Substitutions in a minibinder against a secreted protein from Thermomonosporaceae

The target, a secreted Thermomonosporaceae protein or possibly one domain of it, has this sequence: MNTGPVILIDVDGVLNPFTRPNRSYRRHRVSPDGVTFKLWLNAAHGRMLLELAEETGAELAWGSYWCDSANEWIAPRIGLPDPLPHVPIPRFPGEVAGGTLGAWKARHVADWAAGRPFVWFEDEPDVAERLTDLLHVGPHLLVSVNPLKGLLEGHLDRARAWLTALRADPSESGAS

The starting design, a helical minibinder of 71 residues, has this sequence: GYLDLLEENVIKIVKANKPKEEQLDEAVIKAIQQILGDDVTFEKAKAIADELKAKFKKESGGIDLLDFIRR

The two are predicted to dock like this:
Amino acid sequence: MNTGPVILIDVDGVLNPFTRPNRSYRRHRVSPDGVTFKLWLNAAHGRMLLELAEETGAELAWGSYWCDSANEWIAPRIGLPDPLPHVPIPRFPGEVAGGTLGAWKARHVADWAAGRPFVWFEDEPDVAERLTDLLHVGPHLLVSVNPLKGLLEGHLDRARAWLTALRADPSESGAS
Amino acid sequence: GYLDLLEENVIKIVKANKPKEEQLDEAVIKAIQQILGDDVTFEKAKAIADELKAKFKKESGGIDLLDFIRR
Repeated sequence: MNTGPVILIDVDGVLNPFTRPNRSYRRHRVSPDGVTFKLWLNAAHGRMLLELAEETGAELAWGSYWCDSANEWIAPRIGLPDPLPHVPIPRFPGEVAGGTLGAWKARHVADWAAGRPFVWFEDEPDVAERLTDLLHVGPHLLVSVNPLKGLLEGHLDRARAWLTALRADPSESGAS
Repeated sequence: GYLDLLEENVIKIVKANKPKEEQLDEAVIKAIQQILGDDVTFEKAKAIADELKAKFKKESGGIDLLDFIRR
């Protein structure tokens, strides 16, 4: 549903933490543009995200600077069989007075979402502050992920609770 | 390309570590080694860091990467 909620997924710091947080993570070599990156990825994350999307009716999308490259290099390694849509995040322009990479991402996420409700798994601390400043952002939940630990079930539980509450009919709460 | 992805990761890691100003250049090099793997020597990572700084400066209209990270 074009107006339905979206689950936005960052890669670095979320699916690919800076260190190996536990033995569920395996080392993967990926080679965008012929340069090998070594990532820590957890193959269970794709199933967990798909289950969340199915349970809540939300659409999955990349909210990551990887953009469409996540479909080739990340998705297969975490068990996401089909390509996801992605937020087009242009190259950082460099002329950003007082700005940050997080602010740049947040602006483009908000523009892409176009008022749709969204949950975003993101590790940068100032993204939430920047989203609050944007006039055109709809209802949203930023689930802040510790980049040394990556995505945890608790983050998915928060997203599920929020998305479920968003879909609930408030008129039924008066009957109970 | 890969330099764009490397750029984002380097900035995130270096900012998270909050190195002292005089250690910032080394922190960028170490972040590159962390991202690309242990088999990348310090010397090779330094060369990649120089390439990254040049790219950032050219594409940002003259902004120095280390100055950007400091902010």

The site is built mostly from target loops. It offers nonpolar surface at Phe18, Pro32, Phe37, Tyr65, Trp66, Phe92 and Leu101, acidic groups at Asp10, Asp12 and Asp123, and basic groups at Lys38, Arg91 and Lys105. The binder lays its first helix across this surface, with its other helices and loops touching the edges. All structures and binding outcomes here are computed predictions, with no laboratory measurement behind them.

Each mutant is made from, and compared with, the best design so far, called the reference. Initially this is the starting design.

The first mutant combines D4Y and L5F. In the reference, binder Asp4 forms a salt bridge with target Arg91, and binder Leu5 packs against target Pro32, Phe37 and Trp66. The predicted outcome for engagement of the target is a large loss. The mutant cannot be placed with confidence, so it has no new contacts to interpret. Two aromatic rings may crowd this face of the helix, but their effects cannot be separated.

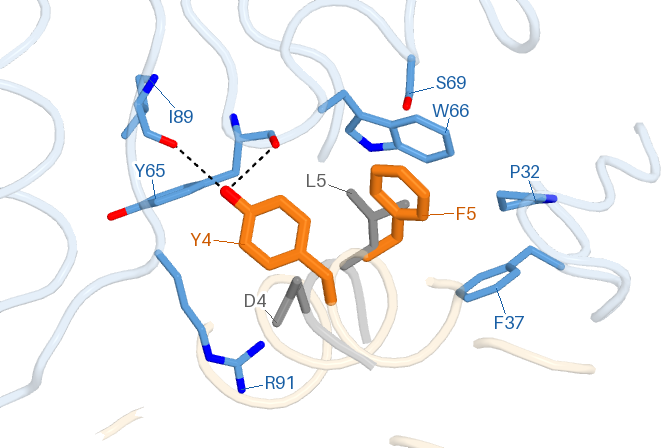
D4Y and L5F near target Phe37, Trp66 and Arg91, with old side chains gray, new ones orange and target residues blue. Each close-up shows one of several predicted models, with close polar atoms joined by dashes; the text counts only contacts that most of the models share.

Next, Y2D is paired with L5M. Binder Tyr2 rests on target Val35 and Phe37 and makes a backbone hydrogen bond to target Asp33, while Leu5 occupies the neighboring nonpolar patch. Predicted binding moves sharply downward, again without a reliable pose. Aspartate would bring charge to a greasy surface near another acid, and flexible methionine may fit less snugly than leucine. Either could be responsible.

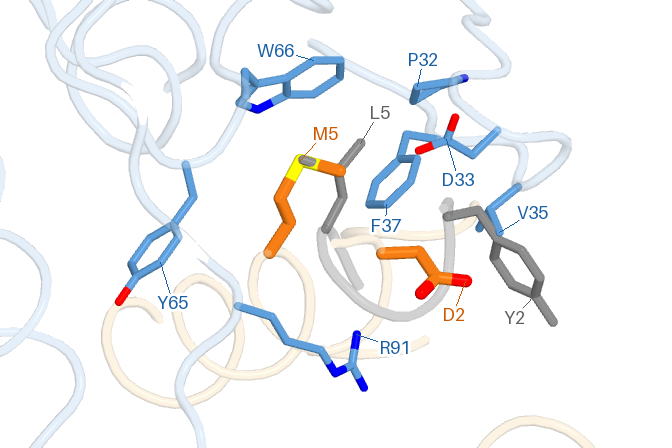
Y2D and L5M beside target Asp33, Val35, Phe37 and Trp66.

T41P alters a binder loop residue that has no consistent contact with the target. This mutant is predicted to perform on par with the reference, and is not kept. Proline makes no lasting contact either. Elsewhere, binder Lys12 gains packing on target Phe18 and binder Gly1 loses its hydrogen bond to target Asp33. The loop appears to tolerate a more restricted backbone.

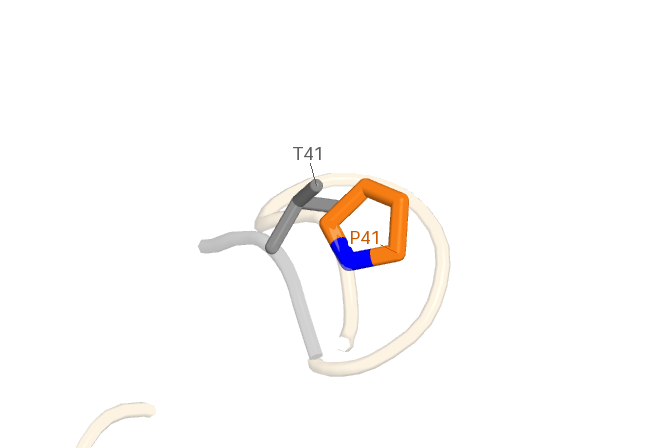
T41P, with no target residue near enough to be drawn.

L5F now comes with D39N. Binder Leu5 sits against target Pro32, Phe37 and Trp66, and binder Asp39 pairs with target Lys38. The modelled result is a large loss, with no trustworthy placement of the binder. Asparagine lacks the charge for a salt bridge, which may contribute. Still, all the poor mutants so far replace Leu5, suggesting that its pocket is selective about shape.

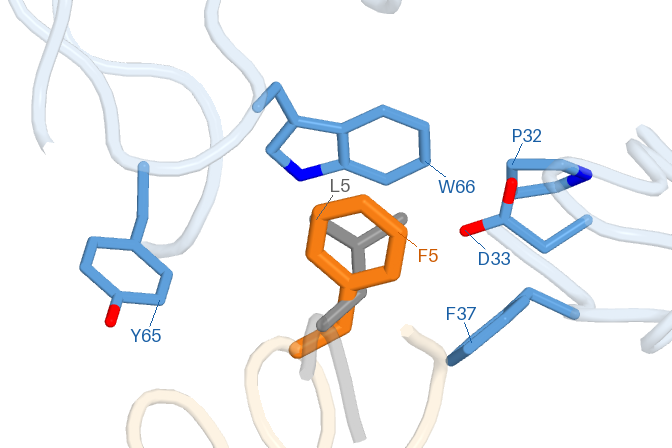
L5F among target Pro32, Phe37, Tyr65 and Trp66.

D4Q, on its own, replaces the binder aspartate that pairs with target Arg91. The direction of predicted binding is strongly upward, and this mutant becomes the reference. Gln4 gives up the salt bridge and packs against target Tyr65 and Arg91. Along the same helix, binder Tyr2 gains packing on target Asp33, and binder Lys12 and Ala16 on target Phe18, although Gly1 loses its hydrogen bond. A longer, neutral side chain probably lies more comfortably beside the aromatic ring and helps seat the helix. An exposed salt bridge can be worth less than it looks, because both charges must shed water to form it.

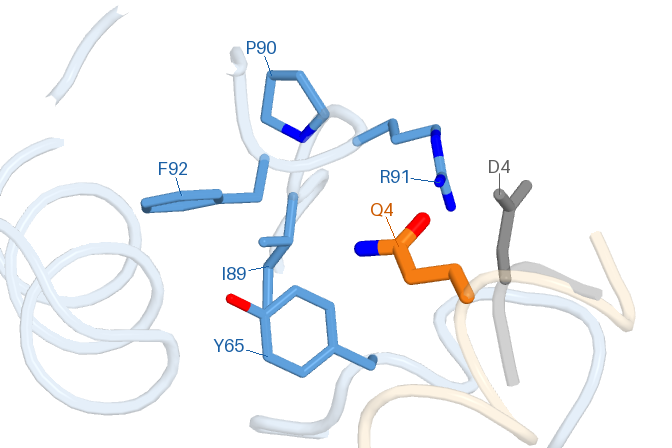
D4Q beside target Tyr65, Ile89 and Arg91.

I35V and F68V each shrink a nonpolar side chain. Binder Ile35 packs on target Phe37 and shares a backbone hydrogen bond with target Lys38, while binder Phe68 touches target Phe92. The mutant is predicted to outperform the reference and takes its place, carrying both substitutions forward. The valines keep these same contacts, and binder Glu8 loses a salt bridge to target Lys105. The contacts do not explain the gain, and neither substitution can be credited alone.

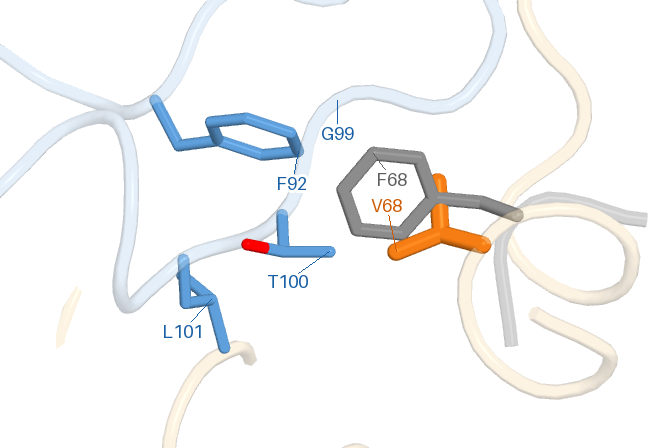
F68V near target Phe92, Thr100 and Leu101.

The next mutant carries Q34E and S60P. Binder Gln34 hydrogen bonds to the backbone of target Phe18, and binder Ser60 only grazes the target loop from Pro93 to Glu95. Predicted engagement is essentially unchanged, so the reference stays. Glu34 loses the hydrogen bond and merely brushes target Arg27 and Lys38, while Pro60 makes no stable contact. New hydrogen bonds from binder Gln4, Leu36 and Gly37 to target Arg91, Lys38 and Thr36, respectively, may compensate.

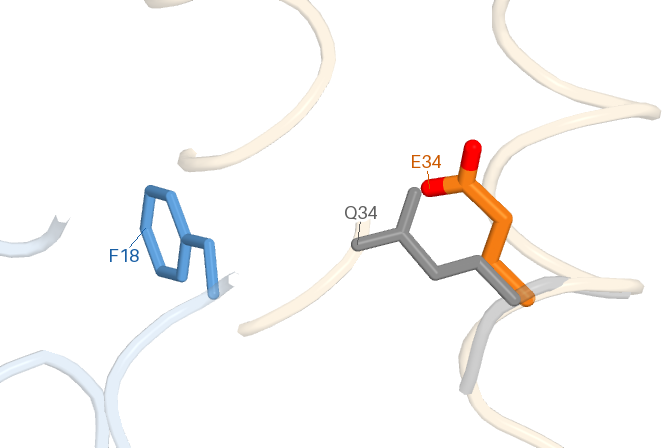
Q34E next to target Phe18.

Y2F and L3W change adjacent binder residues. Tyr2 contacts target Asp33, Val35 and Phe37, and Leu3 leans on target Arg91. Computed binding moves neither up nor down, and the pair is set aside. Phe2 retains the backbone hydrogen bond and the packing on Val35 and Phe37, so the tyrosine hydroxyl seems dispensable. Trp3 finds no steady partner, and binder Gln4, Leu5 and Leu6 lose some contact without evident cost.

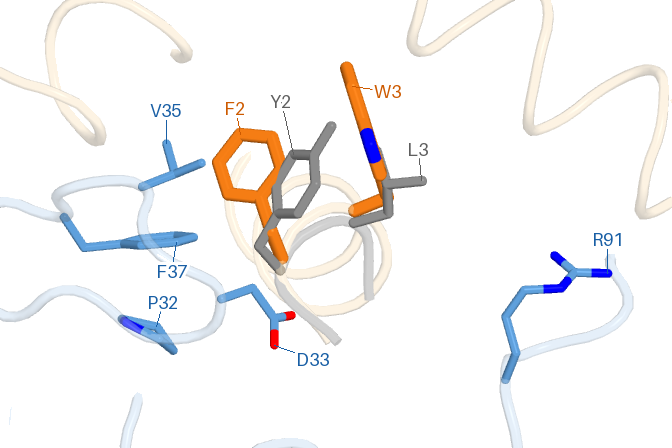
Y2F and L3W near target Asp33, Val35, Phe37 and Arg91.

E8F is combined with I63D. Binder Glu8 packs against target Asp12, Tyr65 and Leu101, close to the like charges of target Asp10 and Asp12, and binder Ile63 rests on target Gly94. This mutant is predicted to perform worse than the reference. Phe8 removes the repulsion but packs only on Tyr65. Asp63 hydrogen bonds to the backbone of target Glu95, placing another pair of acids together. Binder Arg71 gains a salt bridge to Glu95, and binder Val68 shifts from target Phe92 to Leu101. The lost packing or the new repulsion could account for the decline.

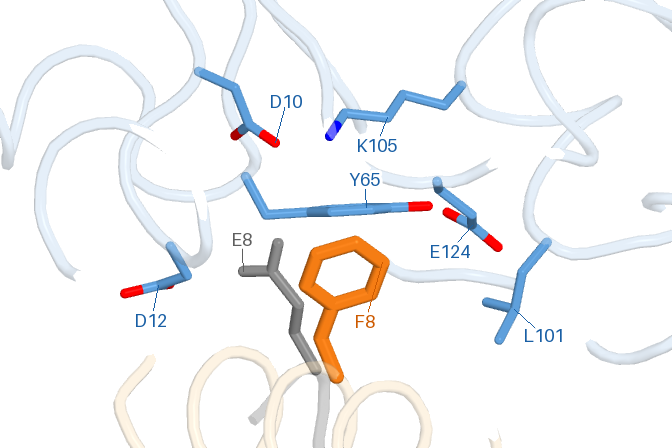
E8F among target Asp10, Asp12, Tyr65 and Leu101.

L5K and V35A act on two binder residues that share target Phe37. Leu5 also touches target Pro32, Tyr65 and Trp66, and Val35 bonds through its backbone to target Lys38. The predicted effect on engagement is a large loss. Lys5 keeps most of leucine's neighbors but loses Tyr65, while Ala35 retains the backbone bond and no longer reaches Phe37. Charge in a nonpolar pocket and thinner cover over Phe37 are both plausible costs, which the restored salt bridge from binder Glu8 to target Lys105 does not offset.

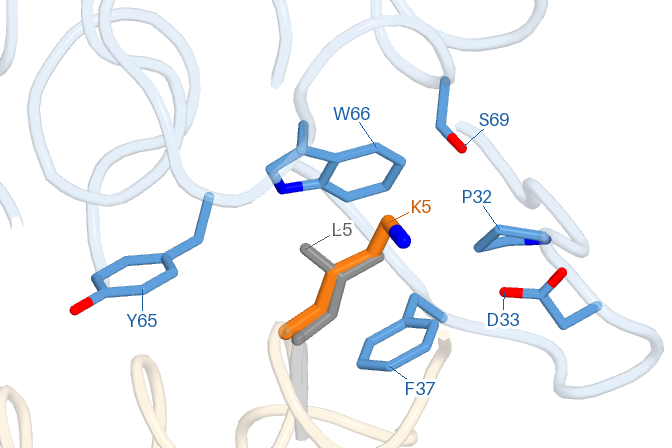
L5K beside target Pro32, Phe37, Tyr65 and Trp66.

E7Y and N9Y replace binder Glu7, which forms a salt bridge with target Arg91, and binder Asn9, which hydrogen bonds to target Asp12. Predicted binding goes down. Tyr7 makes only glancing contact with target Arg91 and Leu101. Tyr9 packs on target Asp12 and Phe18 and hydrogen bonds to target Asn16 instead, while binder Gln4 loses a hydrogen bond to the backbone of target Ile89. The original polar pairings are apparently worth more, taken together, than what the rings provide.

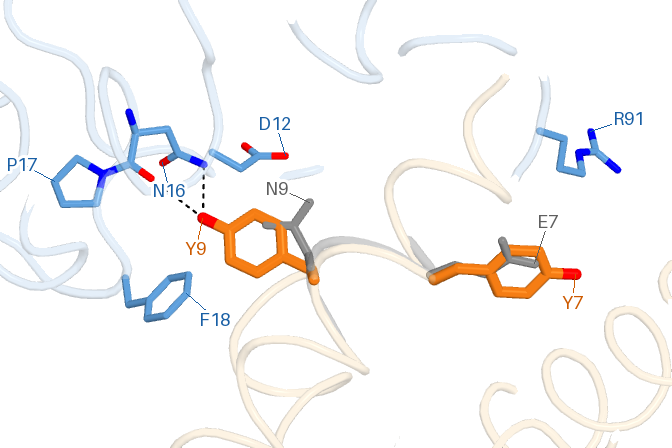
E7Y and N9Y near target Asp12, Asn16, Phe18 and Arg91.

L5V is joined with E8F. Binder Leu5 fills the pocket of target Pro32, Phe37, Tyr65 and Trp66, and binder Glu8 lies between target Asp12, Tyr65 and Leu101. The mutant is expected to perform far worse than the reference. The shorter Val5 reaches only Phe37 and Trp66. Phe8 packs widely, on target Tyr65, Phe92, Leu101 and Trp104, yet binder Gln34 and Val35 lose their hydrogen bonds to the target backbone. An underfilled pocket and a bulky ring may together unsettle the binder's seating.

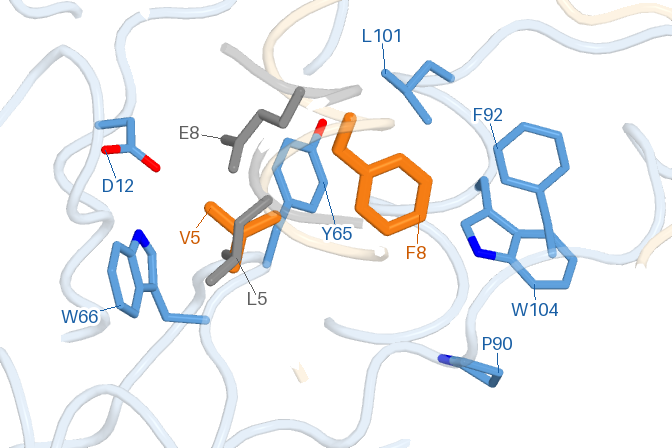
L5V and E8F near target Tyr65, Trp66, Phe92 and Trp104.

L6E and E8D come next. Binder Leu6 packs on target Phe37, and binder Glu8 on target Asp12, Tyr65 and Leu101. The predicted outcome is no real change, and the reference is retained. However, the binder adopts a different pose, in which neither new residue steadily touches the target. The tie therefore says little about whether the original arrangement tolerates these substitutions.

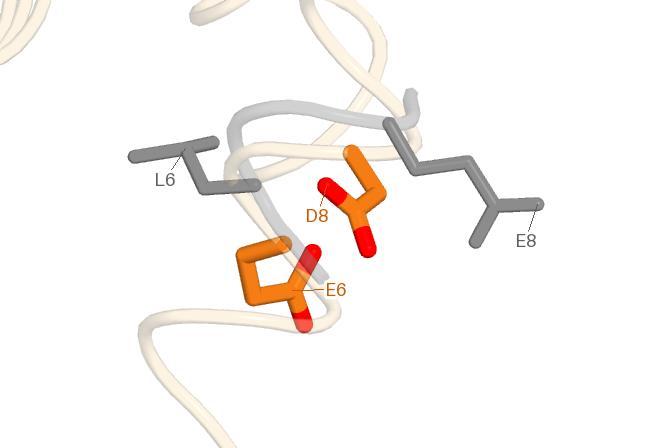
L6E and E8D, with the old binder laid onto the new pose and no target residue close enough to draw.

G1S and A16I sit at opposite ends of the binder's first helix. Gly1 skims target Asp33, and Ala16 packs on target Phe18. Predicted binding moves upward, and this mutant becomes the reference. Ser1 still only skims Asp33, whereas Ile16 keeps Phe18 and extends to target Pro147. The added nonpolar packing is the likelier explanation, although the two substitutions are not tested separately.

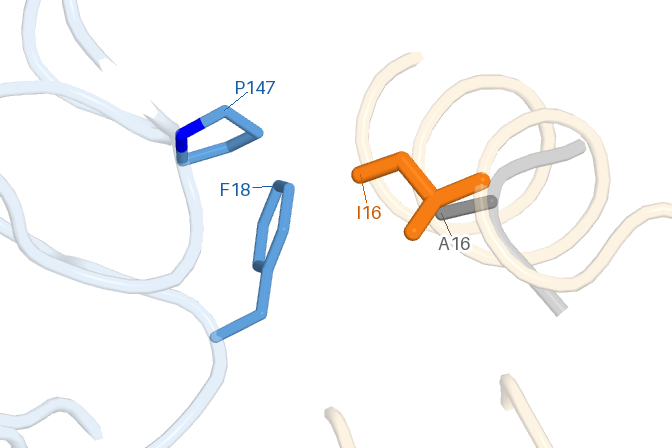
A16I against target Phe18 and Pro147.

K15R changes a binder lysine with no regular target partner. The mutant is predicted to match the reference, and is not carried forward. Arg15 forms a salt bridge with target Glu124, but this pairing is probably too exposed to water to add much.

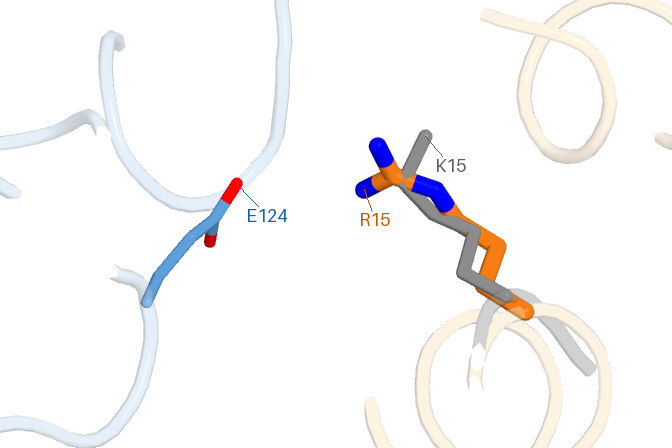
K15R beside target Glu124.

The best design overall carries G1S, D4Q, A16I, I35V and F68V. It has a confidently modelled interface and is predicted to bind far better than the starting design. Its sequence is: SYLQLLEENVIKIVKINKPKEEQLDEAVIKAIQQVLGDDVTFEKAKAIADELKAKFKKESGGIDLLDVIRR

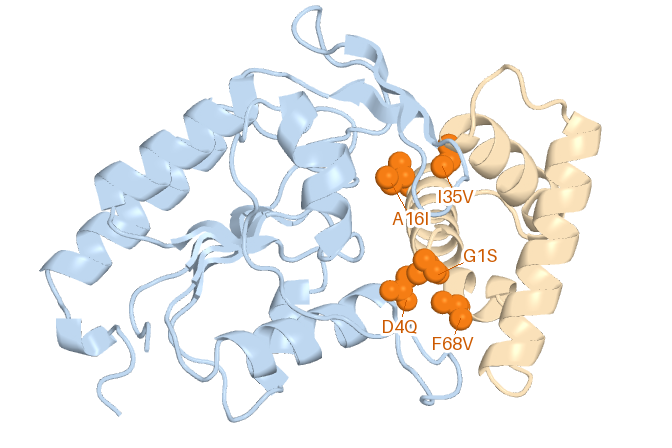
The final complex, with the target pale blue, the binder pale orange and side chains that differ from the start shown as orange spheres.

For this target, the predictions favor an interface carried by the binder's first helix. Position 5 appears to need leucine, in the pocket of target Pro32, Phe37, Tyr65 and Trp66. Every mutant replacing it is predicted to bind far worse, though each also carries a second substitution. Neutral glutamine is favored over aspartate at position 4, against target Tyr65 and Arg91. The best design also has an aromatic ring at 2 and a branched nonpolar residue at 35, both covering target Phe37, with isoleucine at 16 reaching target Phe18 and Pro147. Valine suffices at 68 against target Phe92.

Among polar residues, the predictions support keeping binder Glu7 opposite target Arg91 and binder Asn9 opposite target Asp12. Binder Lys12 pairs with target Asp10 and Asp123, though its importance is untested. Judging from paired substitutions, the things to avoid are resizing or charging position 5, aspartate at 2 or 63, alanine at 35, and aromatic rings at 7, 8 and 9. Substitutions at the peripheral positions 3, 15, 41 and 60 bring no predicted benefit, even when one adds a salt bridge.